The target is the penicillinase repressor: MKVSHLTKRENEIMEIFWRSEKPLSSNDICLEAPHISKNTVQAVIRKLLSMNFIEIAGLGYNKNALTREFSPCISQAEYFDNFLVRDTSYELAANFIRQAEDIATLEQIEALIAERKEALQAA

The starting antibody Fv, numbered sequentially along each chain, is: VH: QVQLVQSGAEVKKPGASVKVSCKASGYNITNYDFHWVRQAPGQGLEWMGRIKPRIDVAKYAPRLQDRVTMTRDTSTSTVYMELSSLRSEDTAVYYCARASVIYRGDLAVWGQGTTVTVSS VL: DVVMTQSPLSLPVTLGQPASISCKSSQSLVNVFGNNMLNWFQQRPGQSPRRLIYKASNRASGVPDRFSGSGSGTDFTLKISRVEAEDVGVYYCMQNYDLLLTFGQGTRLEIK

Predicted complex (target, then binder):
């Protein structure tokens, strides 16, 4: 059975993991999101572990106690890939192109399109 | 196009170490996970571990974790695998493989392999 | 560890005939999204492995449509509808459900 969308709190905590350049402890999450109680952070981390969204990446110290550190094991792209419909993906790409403010960005996108078209025609 | 180019063949004596490189030309390696897989002569594939270059964290197969180290150099778009205390049973072809952007551990792209021979 | 068991280990096939390879896992490979995290690789003689199938049934780019994957949970199958000479090699299943990736033992496909 597919998992429904992450709750608001779960998504907030996953976004902290996804943007971090290092493993984080539950205390690190609490510092990044002080509006979320420690008990809620711990409960969310336990759930994310059981879902294989995060993994134990190491051990650290917090106030002279060993504590676990975590990192994401799924990407944000994988998460969204399971929920986006095909028409939504087209609409997002079209809007990005329409709102691009420099020609260099459009030239990069044009090159990707040309490369993909050649690949499909060669098949 | 992503290409993974590995360092050349190595001949080592028992007890030595070997460090194999894998260069990922044409993109930012911090967007991908990289895996190492080895294959002894005439044998199947054995997963050795994975590095996440973005956070510089690795996870190793339990059988190897005392002897293997995986590192990266983002400035050269290169990942490394070092195996220490070599034994004859470490004779194998060592592959690097990259996961896709979307799916963890799907080993979408493979290097050409690096032969490591351990002989006395 | 998730144990992956392939059968048969050796598969002699006549050119143009179908081939079928079984892979069984010691636990379900269905993730929280409902995807079967099972992959198939081909290793031709003297070459690196290449990915044929991901998420049990999706062909990778450039893989001929004579290759198909099926199955769910713990039981998976790779089928080649008509074996060609270039299909000689060793085929591996691999699970990426767990953080520790594991491969099947391999199935050597040969033309008899």
């Amino acid at each position: 059975m597919k998992v429904s969308h992450l709750t608001k709190r779960e998504n907030e905590i996953m976004e902290i993991f996804w943007r971090s350049e290092k493993p984080l402890s539950s205390n690190d999450i609490c510092l990044e999101a002080p509006h979320i109680s420690k008990n809620t952070v711990q409960a969310v981390i336990r759930k994310l572990l059981s879902m294989n969204f995060i993994e134990i990446a190491g051990l650290g110290y917090n106030k002279n106690a060993l504590t676990r550190e975590f990192s994401p094991c799924i990407s944000q792209a994988e998460y969204f890939d399971n929920f986006l419909v095909r028409d939504t993906s087209y609409e997002l790409a079209a809007n990005f192109i329409r709102q691009a403010e420099d020609i260099a960005t459009l030239e990069q996108i044009e090159a990707l399109i040309a490369e993909r078209k050649e690949a499909l025609q060669a098949a | 196009q992503v290409q993974l180019v590995q360092s050349g063949a190595e001949v080592k004596k028992p007890g030595a170490s070997v460090k194999v490189s894998c260069k990922a030309s044409g993109y930012n390696i911090t967007n991908y996970d990289f895996h190492w897989v080895r294959q002894a002569p005439g044998q199947g594939l054995e997963w050795m571990g994975r590095i996440k270059p973005r956070i510089d964290v690795a996870k190793y197969a339990p059988r190897l974790q005392d002897r293997v180290t995986m590192t990266r150099d983002t400035s050269t778009s290169t990942v490394y695998m070092e195996l220490s205390s070599l034994r004859s049973e470490d004779t194998a072809v060592y592959y690097c493989a990259r996961a896709s952007v979307i799916y963890r551990g799907d080993l979408a792209v493979w290097g050409q392999g690096t032969t490591v021979t351990v002989s006395s | 560890d998730v144990v992956m068991t392939q059968s048969p280990l050796s598969l002699p096939v006549t050119l143009g005939q179908p081939a079928s390879i079984s892979c069984k896992s010691s636990q379900s490979l269905v993730n929280v999204f409902g995807n079967n995290m099972l992959n198939w690789f081909q290793q031709r003689p003297g070459q690196s492995p290449r990915r044929l199938i991901y998420k049990a049934s999706n062909r990778a780019s450039g893989v001929p449509d004579r290759f198909s994957g099926s199955g769910s949970g713990t039981d998976f199958t790779l089928k080649i509808s008509r074996v060609e000479a270039e299909d000689v090699g060793v085929y591996y299943c691999m699970q990426n459900y767990d953080l520790l990736l594991t491969f099947g033992q391999g199935t050597r496909l040969e033309i008899k």

Every outcome here rests on scoring the interface of a predicted structure, and neither structures nor outcomes are measured.

## Design 1: light 99

The first swap is L to P at light position 99, where leucine rests against target E55 and C73. The design scores level with the start, which remains the reference. Proline only grazes E55, so the leucine's packing appears dispensable.

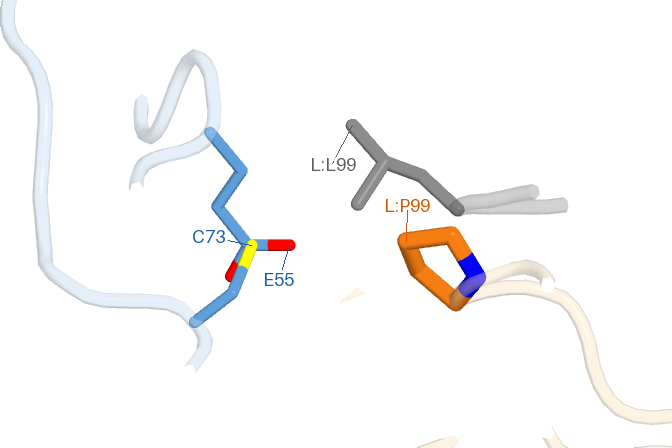
Light L to P at position 99 beside target E55 and C73, with the old side chain gray, the new one orange and target residues blue. The close-ups each come from a single predicted structure, whose polar contacts are dashed; the text follows the consensus of the predictions, so the two can differ.

## Design 2: light 35 and 55

The light chain takes N to Q at position 35, which hydrogen-bonds to target N82, and K to R at position 55, which brushes target D81. The score is little changed, and neither swap is kept. Glutamine preserves the bond, probably through its similar amide, while arginine finds no steady partner.

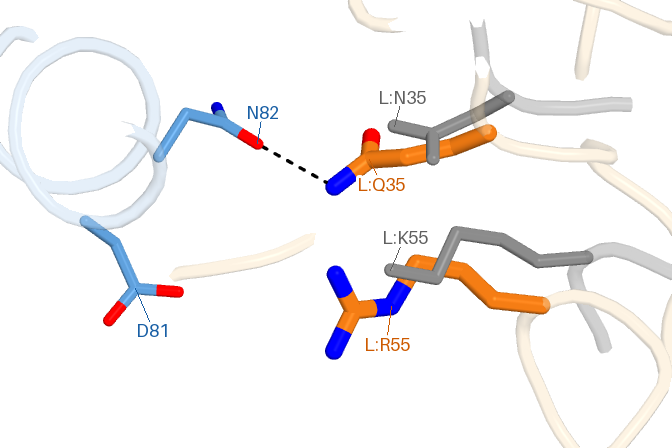
Light N to Q at position 35 and K to R at position 55, with target D81 and N82.

## Design 3: heavy 103 and light 33

Y to H at heavy position 103 accompanies F to Y at light position 33. The original tyrosine contacts target E78 and hydrogen-bonds to D81; the phenylalanine lies among target F53, I74, Y79, N82 and F83. The pair roughly ties with the reference and is set aside. Histidine only skims E78, but light Y33 retains much of the aromatic packing, which may suffice.

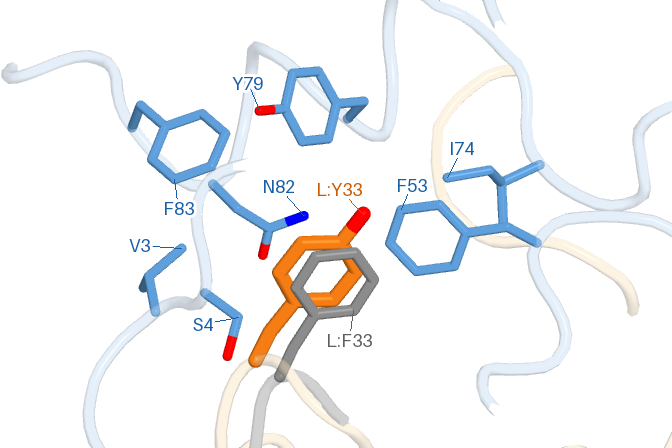
Light F to Y at position 33, among target F53, Y79 and N82.

## Design 4: heavy 55 and light 34

I to L at heavy position 55, against target E21 and K22, comes with G to D at light position 34, in faint contact with target K2. This design scores above the reference and replaces it. Leucine keeps the same neighbours and aspartate has no lasting contact, leaving the gain unexplained.

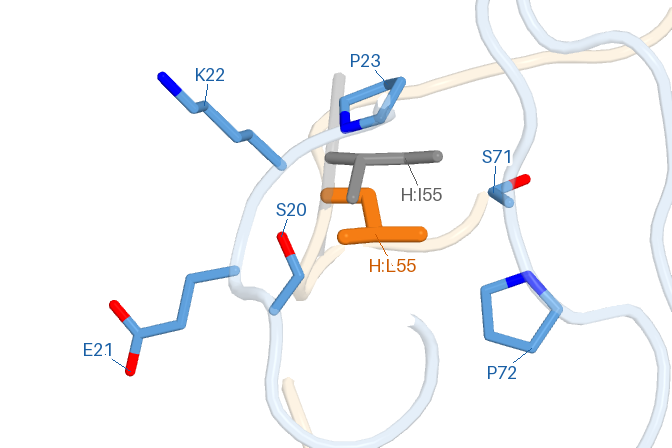
Heavy I to L at position 55, beside target E21 and K22.

## Design 5: heavy 52 and 59

CDR-H2 receives K to F at both heavy positions 52 and 59. The first lysine hydrogen-bonds to the backbone of target P72, and the second now lightly touches target E55 and I56. The result is far inferior by the score and is discarded. No reliable pose emerges; plausibly, bulky rings suit this polar site less than flexible cations do, though neither swap is isolated.

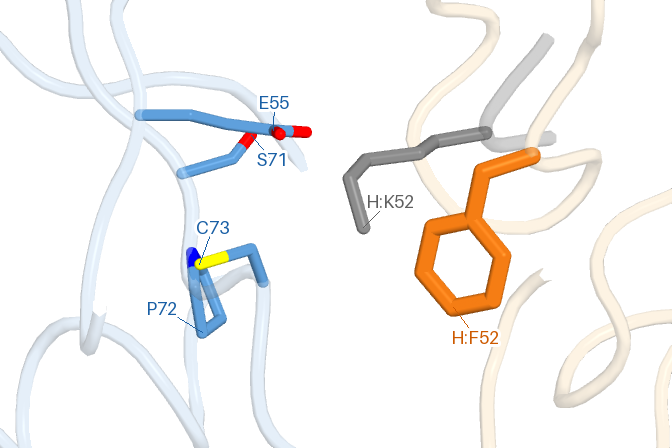
Heavy K to F at position 52, near target E55 and P72.

## Design 6: light 33

F to V at light position 33 alters the CDR-L1 residue nestled among target F53, I74, Y79, N82 and F83. The design scores far below the reference, which stands. The complex cannot be placed with confidence. Since tyrosine is tolerated here, valine is probably too small to fill a site suited to an aromatic ring.

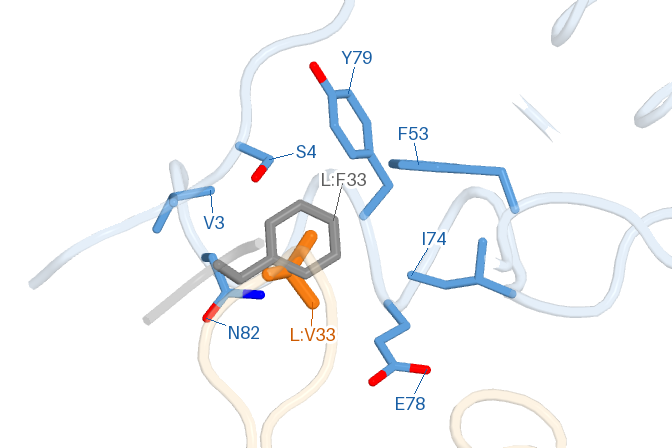
Light F to V at position 33, with target F53, I74 and Y79.

## Design 7: heavy 59 and light 99

K to N at heavy position 59, bordering target E55 and I56, joins L to K at light position 99, against target C73. Scoring far below the reference, the pair is dropped. Its pose is uncertain, but removing a charge near E55 or introducing one at a nonpolar contact could be responsible.

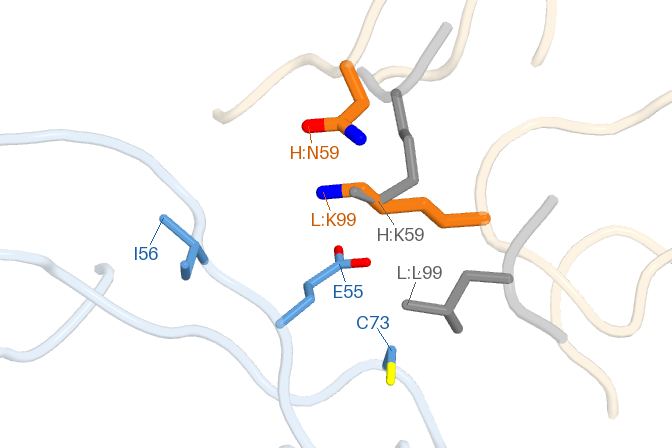
Heavy K to N at position 59 and light L to K at position 99, with target E55, I56 and C73.

## Design 8: heavy 55

L to H at heavy position 55 revisits the contact with target E21 and K22. The score hardly moves, so leucine stays. Histidine reaches target P23 and adds hydrogen bonds to S71 and the backbones of S20 and K22. These may merely repay the cost of shedding water.

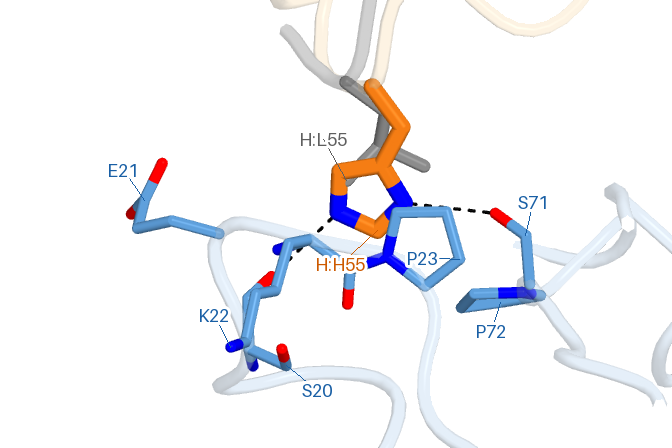
Heavy L to H at position 55, near target S20, K22, P23 and S71.

## Design 9: heavy 105

G to R at heavy position 105 adds a side chain where CDR-H3 has no steady target contact. The design is superior by the score and becomes the reference. Arginine only brushes target N52 and C73, while nearby contacts shift: heavy I102 takes over from heavy V101 in bonding to target S75, and heavy Y103 regains target E78. The benefit may therefore come through loop shape.

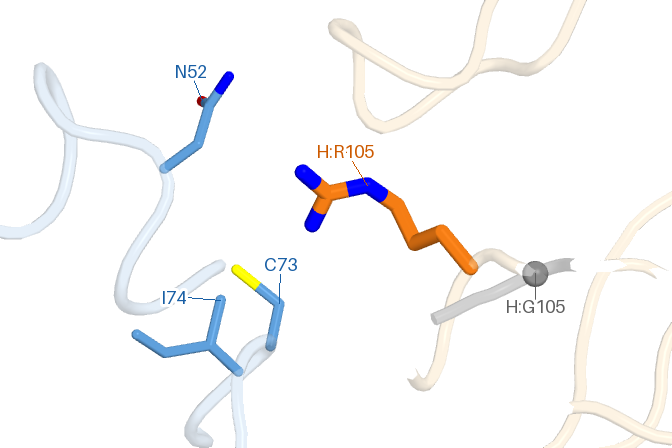
Heavy G to R at position 105, beside target N52 and C73.

## Design 10: light 35 and 99

The light chain takes N to K at position 35, the hydrogen-bond partner of target N82, and L to P at position 99, against target C73. The design scores on a par with the reference and is not retained. Proline still meets C73, lysine loses the bond, and heavy K59 trades its salt bridge with target E55 for a bond to the I56 backbone. Neither lost interaction seems essential.

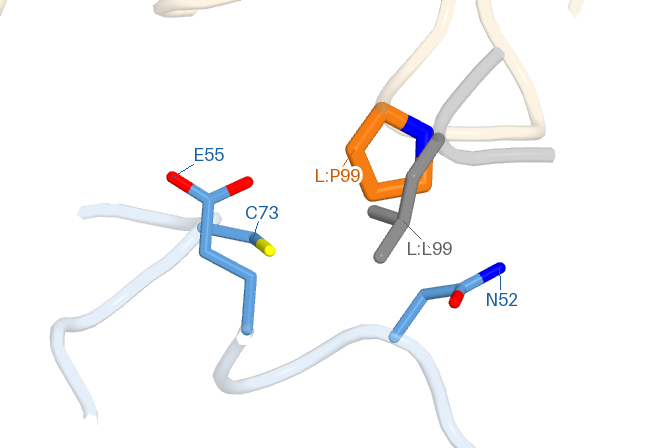
Light L to P at position 99, with target N52, E55 and C73.

## Design 11: heavy 54 and 59

The heavy swaps are R to Q at position 54, which bonds to the backbones of target W18 and S20, and K to Y at position 59, salt-bridged to target E55. Together they score below the reference and are dropped. Glutamine just reaches target E21 and tyrosine grazes E55, whose salt bridge passes to heavy K52. Lost backbone bonds or reduced positive charge may explain the decline.

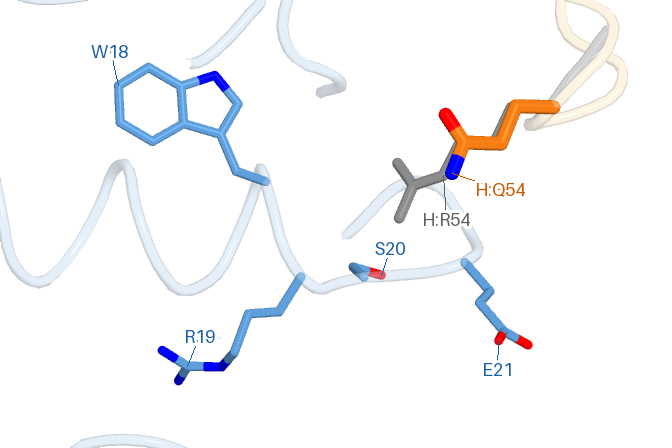
Heavy R to Q at position 54, near target W18, S20 and E21.

## Design 12: light 34 and 97

D to G at light position 34, which lacks a steady partner, accompanies Y to F at light position 97, whose backbone bonds to target N52. The score is essentially unchanged, and the reference holds. The bond survives, as expected of one needing no hydroxyl. Glycine makes no steady contact, and its harmless return hints that heavy L55 matters more in design 4.

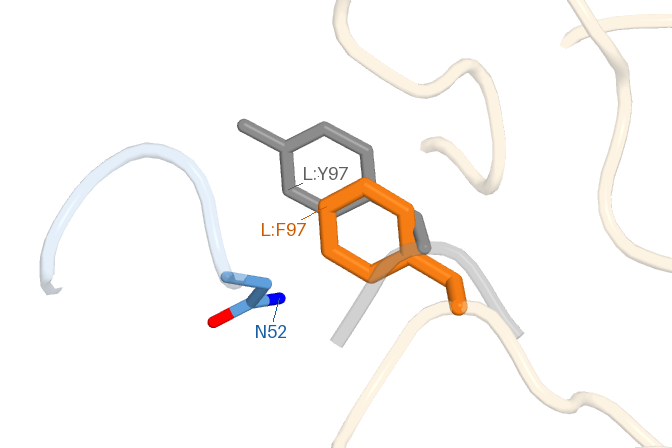
Light Y to F at position 97, beside target N52.

## Design 13: heavy 58 and light 32

A to T at heavy position 58, without steady target contact, joins V to F at light position 32, which touches target M51 and F53 and shares a backbone bond with S4. This pair scores above the reference and is carried forward. Threonine remains unengaged, whereas phenylalanine gives up the bond and spreads across target S4, H5, L6, M51 and F53. Broader packing is a plausible cause, although the swaps are not tested separately.

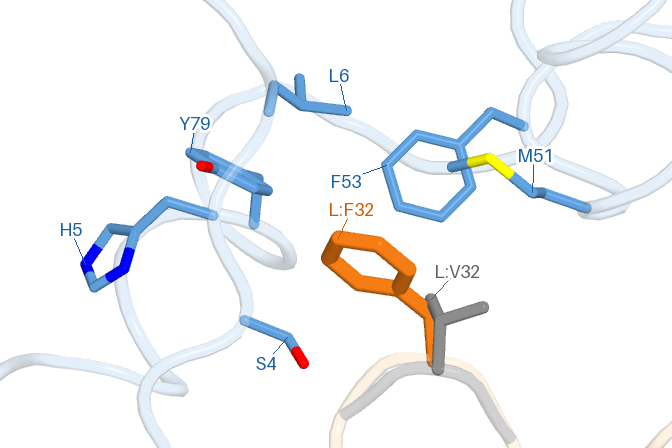
Light V to F at position 32, among target S4, H5, L6, M51 and F53.

## Design 14: heavy 102 and 105

The heavy chain takes I to Q at position 102 and R to H at position 105. Isoleucine lies along target A77, E78 and D81, its backbone bonded to S75; arginine skims target N52 and C73. The design is inferior by the score and is left behind. Glutamine keeps only a faint contact with target E78 and histidine disengages, suggesting a cost in packing, charge or both.

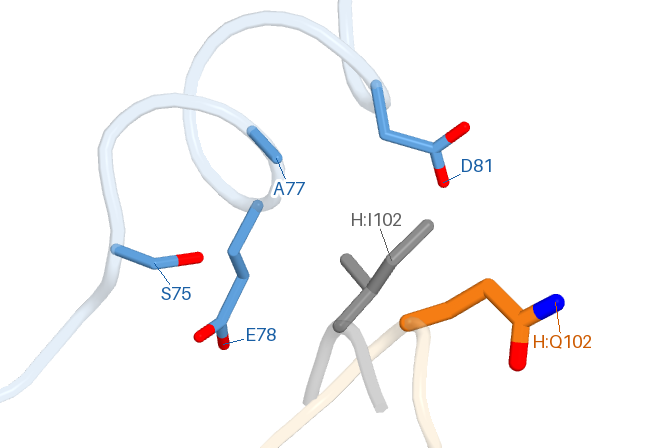
Heavy I to Q at position 102, with target S75, A77, E78 and D81.

## The resulting interface

Design 13 is the best overall and scores far above the start: VH: QVQLVQSGAEVKKPGASVKVSCKASGYNITNYDFHWVRQAPGQGLEWMGRIKPRLDVTKYAPRLQDRVTMTRDTSTSTVYMELSSLRSEDTAVYYCARASVIYRRDLAVWGQGTTVTVSS VL: DVVMTQSPLSLPVTLGQPASISCKSSQSLVNFFDNNMLNWFQQRPGQSPRRLIYKASNRASGVPDRFSGSGSGTDFTLKISRVEAEDVGVYYCMQNYDLLLTFGQGTRLEIK

It carries heavy L55, T58 and R105 with light F32 and D34, and its interface is predicted with moderate confidence.

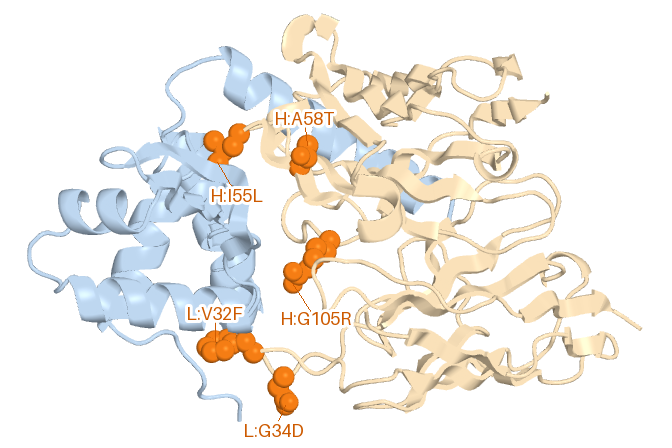
The final complex, with the target pale blue, the binder pale orange and side chains differing from the start as orange spheres.

The predictions favor aromatic side chains around target F53, most clearly at light 33 and probably also at light 32. In CDR-H2, they favor keeping heavy K52, R54 and K59 facing the target backbone and E55, though this evidence comes from paired swaps, with leucine or histidine at heavy 55. In CDR-H3, they favor arginine over glycine at heavy 105 and, less certainly, a nonpolar heavy 102. Light 35 and 97 tolerate the replacements tried, and light 99 accepts proline. For predicted affinity, the changes to avoid are shrinking light 33 to valine, replacing both heavy K52 and K59 with phenylalanine, and combining heavy N59 with light K99.